Designing a minibinder against a universal stress protein

The target is a universal stress protein from Intrasporangiaceae: MIITSPSPPQTPSVRPVAPPEVVAGIVNDGSAAVVAQAAVRLARELGGRVRFVQVLPDGLDDHERADAEAATFGAALRALHGRPRVQATFEAPPGDARELLVRRSRLAMALVVGQDKPGEGAQHGVAAYCQANSGCRVLVVPAPDGR

The starting minibinder is: MSFRLKVNIDPRGDSSSDDPTDIIVEVLRLFLRFRRLFRRLRRRRRRRRRIEIKIKVGGGLLYVEIEVDSDDGTVTVTLSFAGVTITLTFR

This is the structural model for those sequences.
Amino acid sequence: MIITSPSPPQTPSVRPVAPPEVVAGIVNDGSAAVVAQAAVRLARELGGRVRFVQVLPDGLDDHERADAEAATFGAALRALHGRPRVQATFEAPPGDARELLVRRSRLAMALVVGQDKPGEGAQHGVAAYCQANSGCRVLVVPAPDGR
Amino acid sequence: MSFRLKVNIDPRGDSSSDDPTDIIVEVLRLFLRFRRLFRRLRRRRRRRRRIEIKIKVGGGLLYVEIEVDSDDGTVTVTLSFAGVTITLTFR
Repeated sequence: MIITSPSPPQTPSVRPVAPPEVVAGIVNDGSAAVVAQAAVRLARELGGRVRFVQVLPDGLDDHERADAEAATFGAALRALHGRPRVQATFEAPPGDARELLVRRSRLAMALVVGQDKPGEGAQHGVAAYCQANSGCRVLVVPAPDGR
Repeated sequence: MSFRLKVNIDPRGDSSSDDPTDIIVEVLRLFLRFRRLFRRLRRRRRRRRRIEIKIKVGGGLLYVEIEVDSDDGTVTVTLSFAGVTITLTFR
């Protein structure tokens, strides 16, 4: 075996490294807390940050939308408590949040979403859409309660 | 055209205080419910407006600041409590 000498100088690492990012798709349907908690736990393990994207159902009036936005933000804020500190952003986009989730996933280490509900959600569910289209690993968080 | 919220958890936060999360959420809910009114005010008046609200919560103050930029219609809401600062941006 012939080993070449290290004629080229070693390359120092000079590229800036953005923190790893975990994207979380959160819905005001009882799953927001467990999804947010899972995303924050993963970001802590990676030494990274969380990007929360709210997914709203169609047809909400202004009051219902405000209530859903506030509730999902509350779940995200509660999940961020504790150590080590995790930086986060929260997006509540107009239009189809699932497309935004997929777009954000292309630069993320993981995309965290809740399990789709049987019935209506199964046809156009967030988890199914993300699993089909994501640019990164998708973690699907099981529903917190039985029925 | 997207609504965006940046959340920075300041390490100077007072962990010995009561958790202000519920108060912050209720204040946010009020402003989100009335965001249509803010859009009407912007449309009638083309000027920057600032509204400051102070609420005493347990052992601290909750500061709420609303700024309306009449040039591009941006509404910015800033909430501050115990080292937690939250900025909401509407377009």

All structures and binding outcomes here come from a model's prediction of each complex, and none is measured.

What does Pro11Tyr + Val25Ile do to the starting binder, where Pro11 lies in a loop with no steady target contact and Val25, in the first helix, rests against the target's Ala70? Predicted binding is essentially unchanged. Tyr11 reaches the target's His81, and Ile25 touches its Gly74 as well as Ala70, but the added contacts bring no evident gain. The starting design remains the running best.

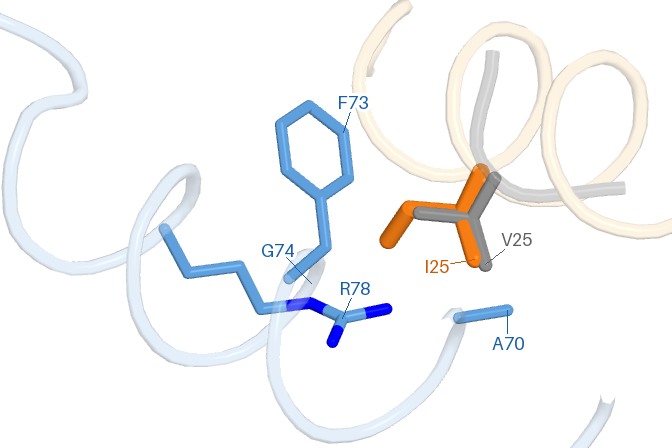
Val25Ile is shown with the old side chain in gray, the new one in orange, and the target's Ala70, Phe73, Gly74 and Arg78 in blue. In every panel, a dashed line is a polar contact in that particular model; a bond that most other predictions lack is treated as absent in the text.

How does the helix take Asp19Glu + Arg29Glu + Arg35Tyr? Asp19 touches the target's His81, and Arg29 lies against target Ala70 and forms a salt bridge with Asp67. Arg35 pairs with the target's Glu69, close to its like-charged Arg65. These changes are expected to hurt, and the model cannot place the variant with confidence. Both salt bridges lose their positive partner, and Glu29 may also repel target Asp67.

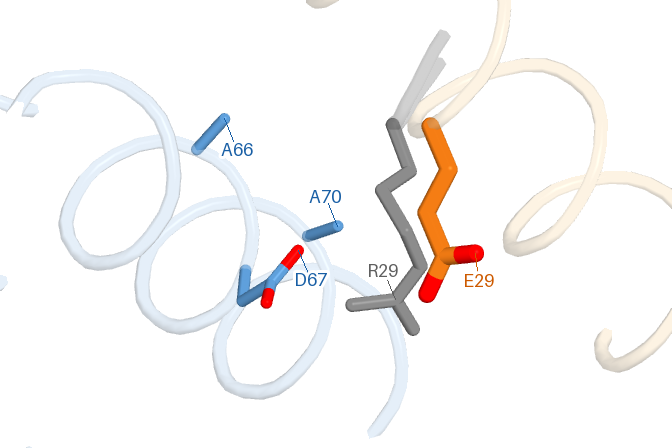
Arg29Glu appears beside the target's Ala66, Asp67 and Ala70, with the variant laid onto the earlier design's pose.

What about Phe3Leu + Asp22Ser + Ile24Met + Arg35Leu? Phe3, in the first strand, has no steady contact, and Ile24 grazes the target's Phe73 and Leu77. Asp22 and Arg35 form salt bridges with target Arg78 and Glu69, respectively. Predicted binding is reduced, and no reliable arrangement of the complex emerges. Removing those charge pairs is a plausible cause, though the four changes cannot be separated.

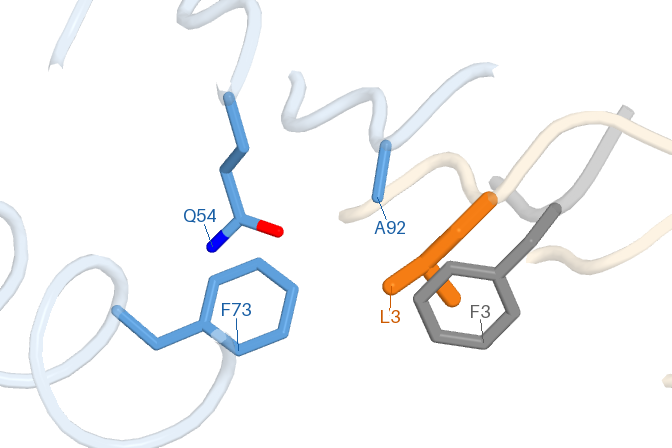
Phe3Leu is shown with the target's Gln54, Phe73 and Ala92.

How does Val25Thr + Leu28Ile + Leu32Gln + Leu61Ile fare? Along the helix, Val25 meets target Ala70, Leu28 meets target Phe73, and Leu32 sits against target Ala66 and Glu69. Leu61, in the third strand, has no regular partner on the target. The variant is expected to be a weaker binder, and its placement is uncertain. Threonine and glutamine bring polar groups into a nonpolar stripe of the helix, which may make it costlier to bury.

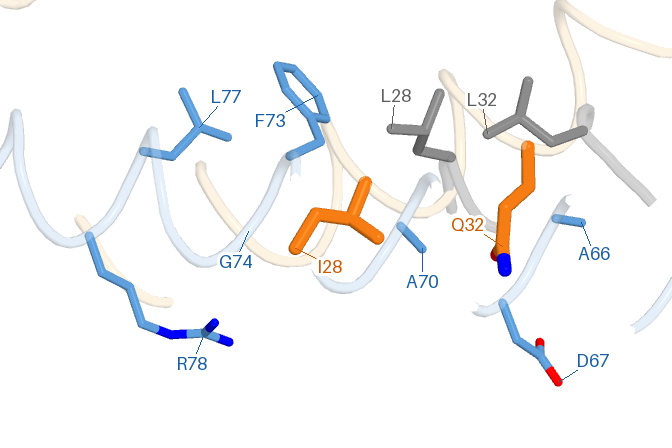
Leu32Gln and Leu28Ile are drawn with target residues including Ala66, Ala70, Phe73 and Leu77.

What follows from Leu5Asp + Val7Gly + Leu32Ser + Ile86Val? Besides Leu32, with its contacts to target Ala66 and Glu69, this alters three strand residues that only brush the target: Leu5 at its Thr89 and Phe90, Val7 at its Leu77 and Leu80, and Ile86 at its Phe73 and Leu77. Predicted binding is reduced, with no dependable structure to inspect. Every change removes nonpolar surface, which could weaken the interface or the binder's own core.

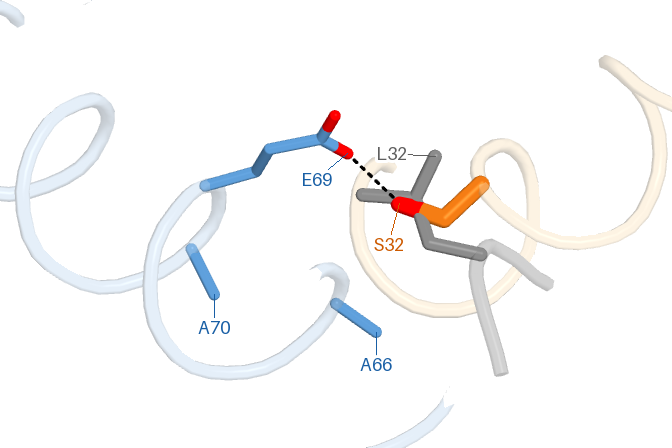
Leu32Ser is shown with the target's Ala66, Glu69 and Ala70.

What happens with Glu67Asp + Ser80Asn + Thr85Asn + Thr89Leu, at positions in the binder's third to fifth strands that have no steady target contact? Predicted binding is improved, and this variant becomes the running best. The new residues make no steady contact either, and binder Arg29 loses its close packing against target Asp67. The contacts do not explain the gain.

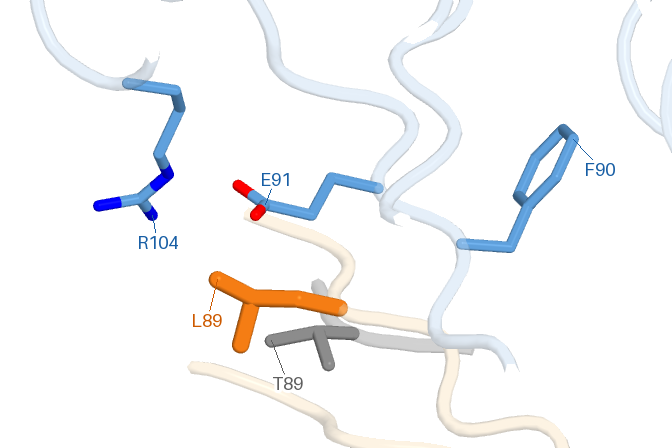
Thr89Leu appears with the target's Phe90, Glu91 and Arg104, with the earlier binder laid onto the variant's pose.

How does this design respond to Met1Gly + Leu32Gln? Met1, at the chain's tip, has no lasting target contact, while Leu32 still rests on target Ala66 and Glu69. The pair is expected to hurt badly, and the model finds no convincing way to dock the binder. Leu32Gln is the likelier cause, since only it alters an interface residue.

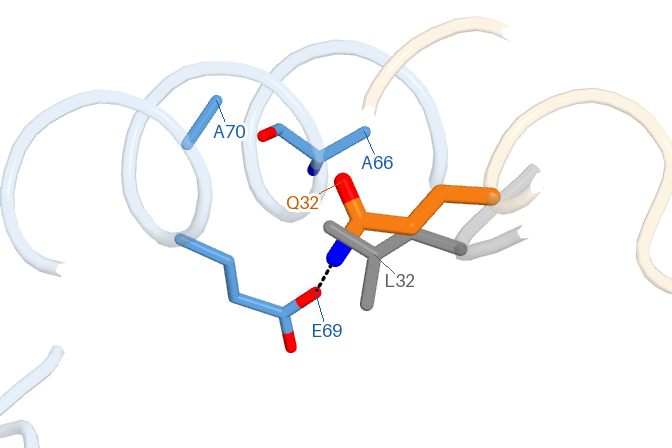
Leu32Gln is drawn beside the target's Ala66, Glu69 and Ala70.

What does Val84Ile do alone, at a fifth-strand position with no steady hold on the target? It is expected to help, and it joins the running best. Ile84 reaches target His81 and the binder shifts, bringing its Phe3 against target Phe90 and its Val7 against target Leu80. The extra methylene group seems to favor a seating that engages the first strand, even though binder Arg4 now lies near the like-charged target Arg51.

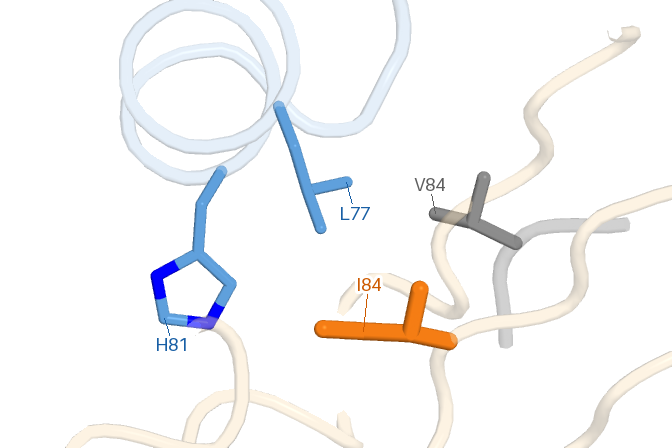
Val84Ile is shown with the target's Leu77 and His81, with the earlier binder laid onto the variant's pose.

Where does Leu32Gln + Val64Ile + Val77Ile lead? Leu32 touches target Ala66 and Glu69, whereas the two valines, in the third and fourth strands, have no consistent target contact. Predicted binding is greatly reduced, and the binder's position becomes uncertain. The larger strand residues might crowd the fold, but suspicion again falls on the glutamine.

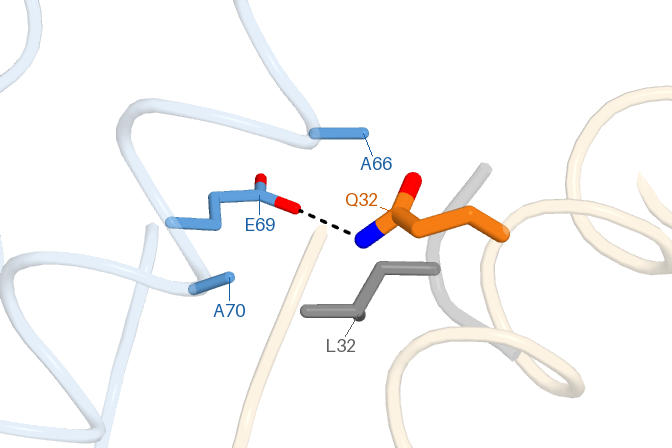
The target's Ala66, Glu69 and Ala70 are shown around Leu32Gln.

What comes of Ser17Asp + Pro20Lys + Thr21Leu, around the start of the helix? Ser17 is a loop residue without a steady contact, Pro20 touches target His81, and Thr21 lies against target Leu77, Arg78 and His81. The variant is expected to be a stronger binder, and all three changes are carried forward. Leu21 keeps threonine's partners, while Asp17 and Lys20 hold no steady contact. Binder Pro11 gains target Pro84 and binder Val25 gains target Gly74, though binder Ile24 eases away from target Leu77. Leucine may suit this largely nonpolar patch better than threonine, but it is not tested alone.

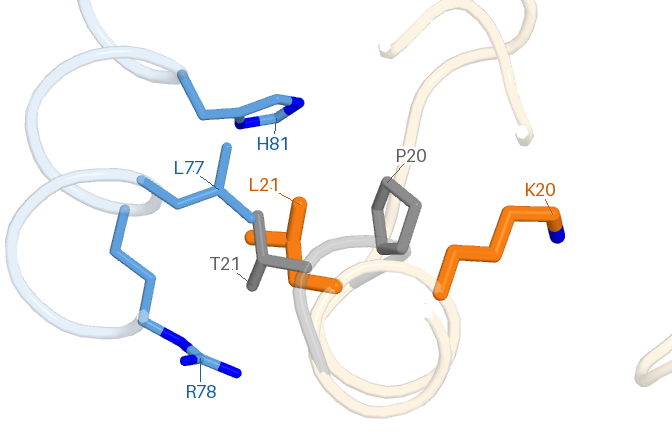
Thr21Leu and Pro20Lys are drawn with the target's Leu77, Arg78 and His81.

What does Leu32Gln do by itself, replacing the leucine that lies against target Ala66 and Glu69? Predicted binding is sharply reduced, and no trustworthy complex is modelled. This time the effect belongs to one change. Leucine probably covers the alanine's methyl group and the hydrocarbon part of the glutamate, where an amide would shed water without finding good hydrogen-bond partners.

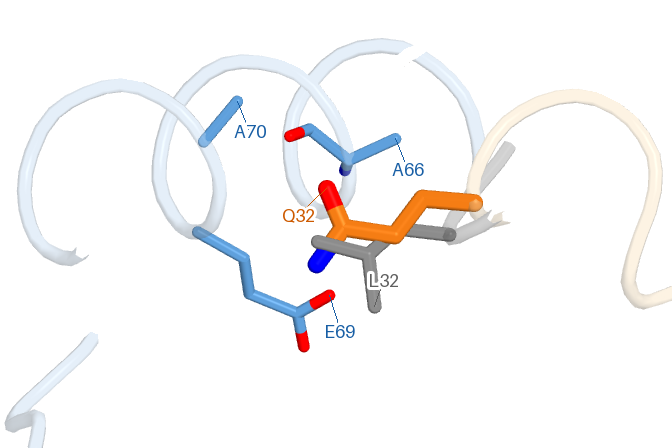
Leu32Gln appears with the target's Ala66, Glu69 and Ala70.

How about Thr76Ile + Leu88Ile, in the fourth and fifth strands, where neither residue steadily touches the target? The pair is expected to help and enters the running best. Neither isoleucine gains a steady contact, and binder Ser2 loses its contact with target Pro94, so the interface offers no explanation. Isoleucine favors strands and might steady the binder's sheet, but that is conjecture.

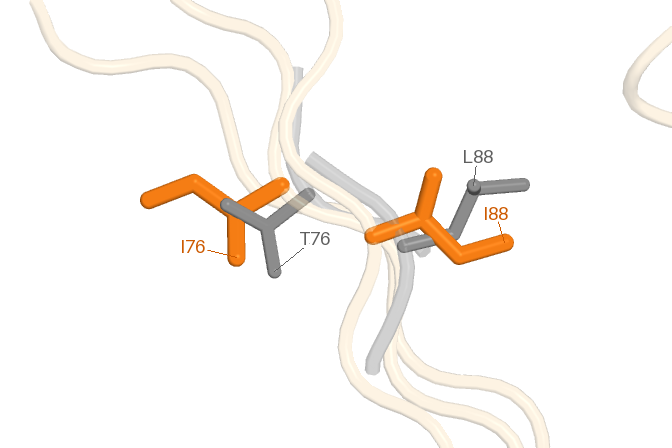
Thr76Ile and Leu88Ile are shown, with no target residue close enough to draw.

What is the effect of Leu5Ala + Ser16Gly? Leu5 now sits against target Phe73 and Phe90 and shares a backbone hydrogen bond with the latter, while Ser16, in a loop, skims target His81. Predicted binding is about the same, so the running best stands. Ala5 keeps both partners and the hydrogen bond, and Gly16 still skims His81. Binder Phe3 gains target Phe73 and a backbone hydrogen bond to target Ala92, and Leu32 gains target Ala70. Meanwhile, binder Arg4, Pro11 and Val25 lose target Glu91, Pro84 and Ala70, respectively. The backbone pairing apparently does not need leucine's bulk.

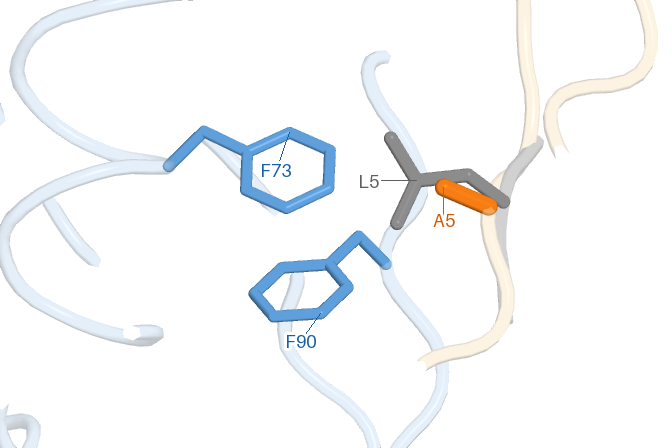
Leu5Ala is drawn with the target's Phe73 and Phe90.

And Leu5Gly + Ile24Ser + Val25Glu? Leu5 meets target Phe73 and Phe90, Ile24 lightly touches target Leu77, and Val25 covers target Ala70, Phe73 and Gly74. This variant is expected to be a much weaker binder, and the model cannot settle on its position. Glu25 would put a charge on a nonpolar patch, and glycine may loosen the pairing strand, but neither effect is isolated.

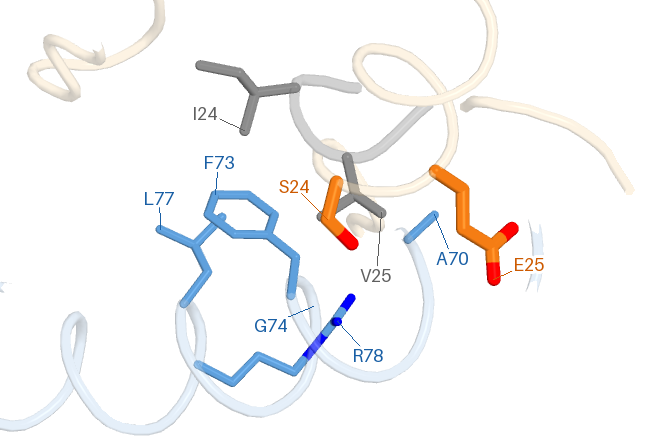
Val25Glu and Ile24Ser appear with the target's Ala70, Phe73, Gly74, Leu77 and Arg78, with the variant laid onto the earlier design's pose.

What happens in Leu32Gln + Arg42Ala, which alters both the contact with target Ala66 and Glu69 and a later helix position with no steady partner? Predicted binding is greatly reduced, and the docking is unreliable. Leu32Gln does this alone, so the variant says little about Arg42.

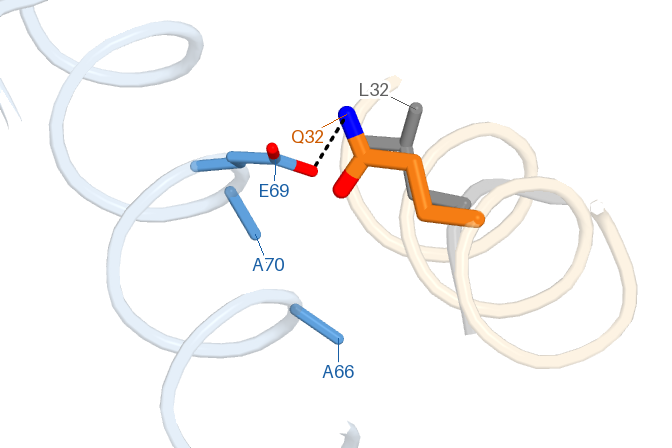
Leu32Gln is shown next to the target's Ala66, Glu69 and Ala70.

How does Leu5Phe + Asp22Gly + Leu32Phe compare with the running best? Leu5 lies on target Phe73 and Phe90, Asp22 pairs with target Arg78, and Leu32 meets target Ala66 and Glu69. The changes are expected to hurt greatly. Both phenylalanines keep the leucines' contacts, and Phe32 adds target Ala70, but Gly22 only grazes Arg78. Binder Arg4 and Val25 lose target Glu91 and Phe73, respectively, and Ser15 loses a hydrogen bond to target His81. The missing salt bridge, a glycine in the helix and the bulkier rings could each contribute.

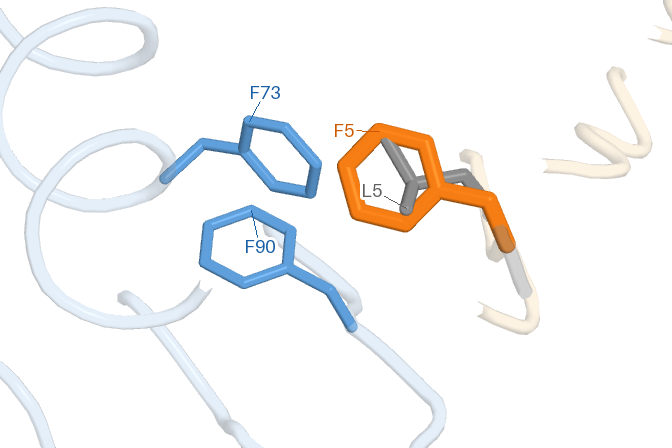
Leu5Phe is drawn with the target's Phe73 and Phe90.

The best design overall carries Ser17Asp + Pro20Lys + Thr21Leu + Glu67Asp + Thr76Ile + Ser80Asn + Val84Ile + Thr85Asn + Leu88Ile + Thr89Leu and is expected to be a much stronger binder than the start.

Its sequence is: MSFRLKVNIDPRGDSSDDDKLDIIVEVLRLFLRFRRLFRRLRRRRRRRRRIEIKIKVGGGLLYVEIDVDSDDGTVIVTLNFAGINITILFR

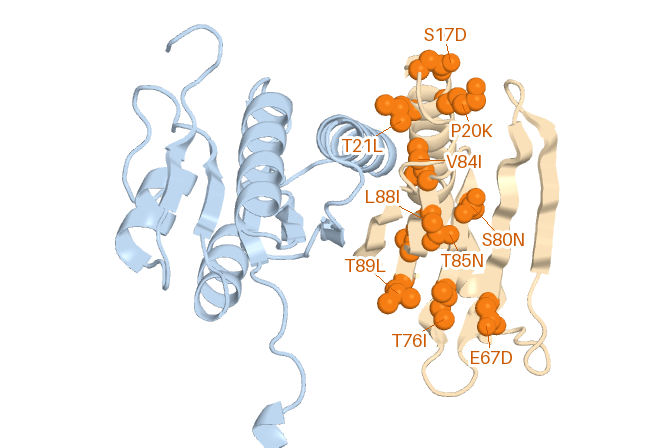
The whole final complex is shown with the target in pale blue, the binder in pale orange, and side chains that differ from the start as orange spheres.

Against this target, the predictions favor a nonpolar helix face, made of binder Leu21, Val25, Leu28 and Leu32, lying along the target's helix from Ala66 to His81. The clearest preference is for leucine over glutamine at position 32, while position 25 appears to accept valine or isoleucine. Complementary charges border this face: binder Asp22, Arg29, Arg35 and Arg36 pair with target Arg78, Asp67, Glu69 and Asp62, respectively, although none is tested alone.

The predictions also favor an engaged sheet. Binder Leu5 and Val7 form backbone hydrogen bonds with target Phe90 and Ala88, and binder Phe3, Ile9 and Ile86 add nonpolar contacts. Alanine appears tolerable at position 5, and isoleucine is preferred to valine at position 84, which ends up against target Leu77. The modelled results argue against glutamine at position 32 and, less certainly because those changes come in groups, against other polar residues on the helix face, broken salt bridges, glycine in the pairing strand and bulky rings at positions 5 and 32.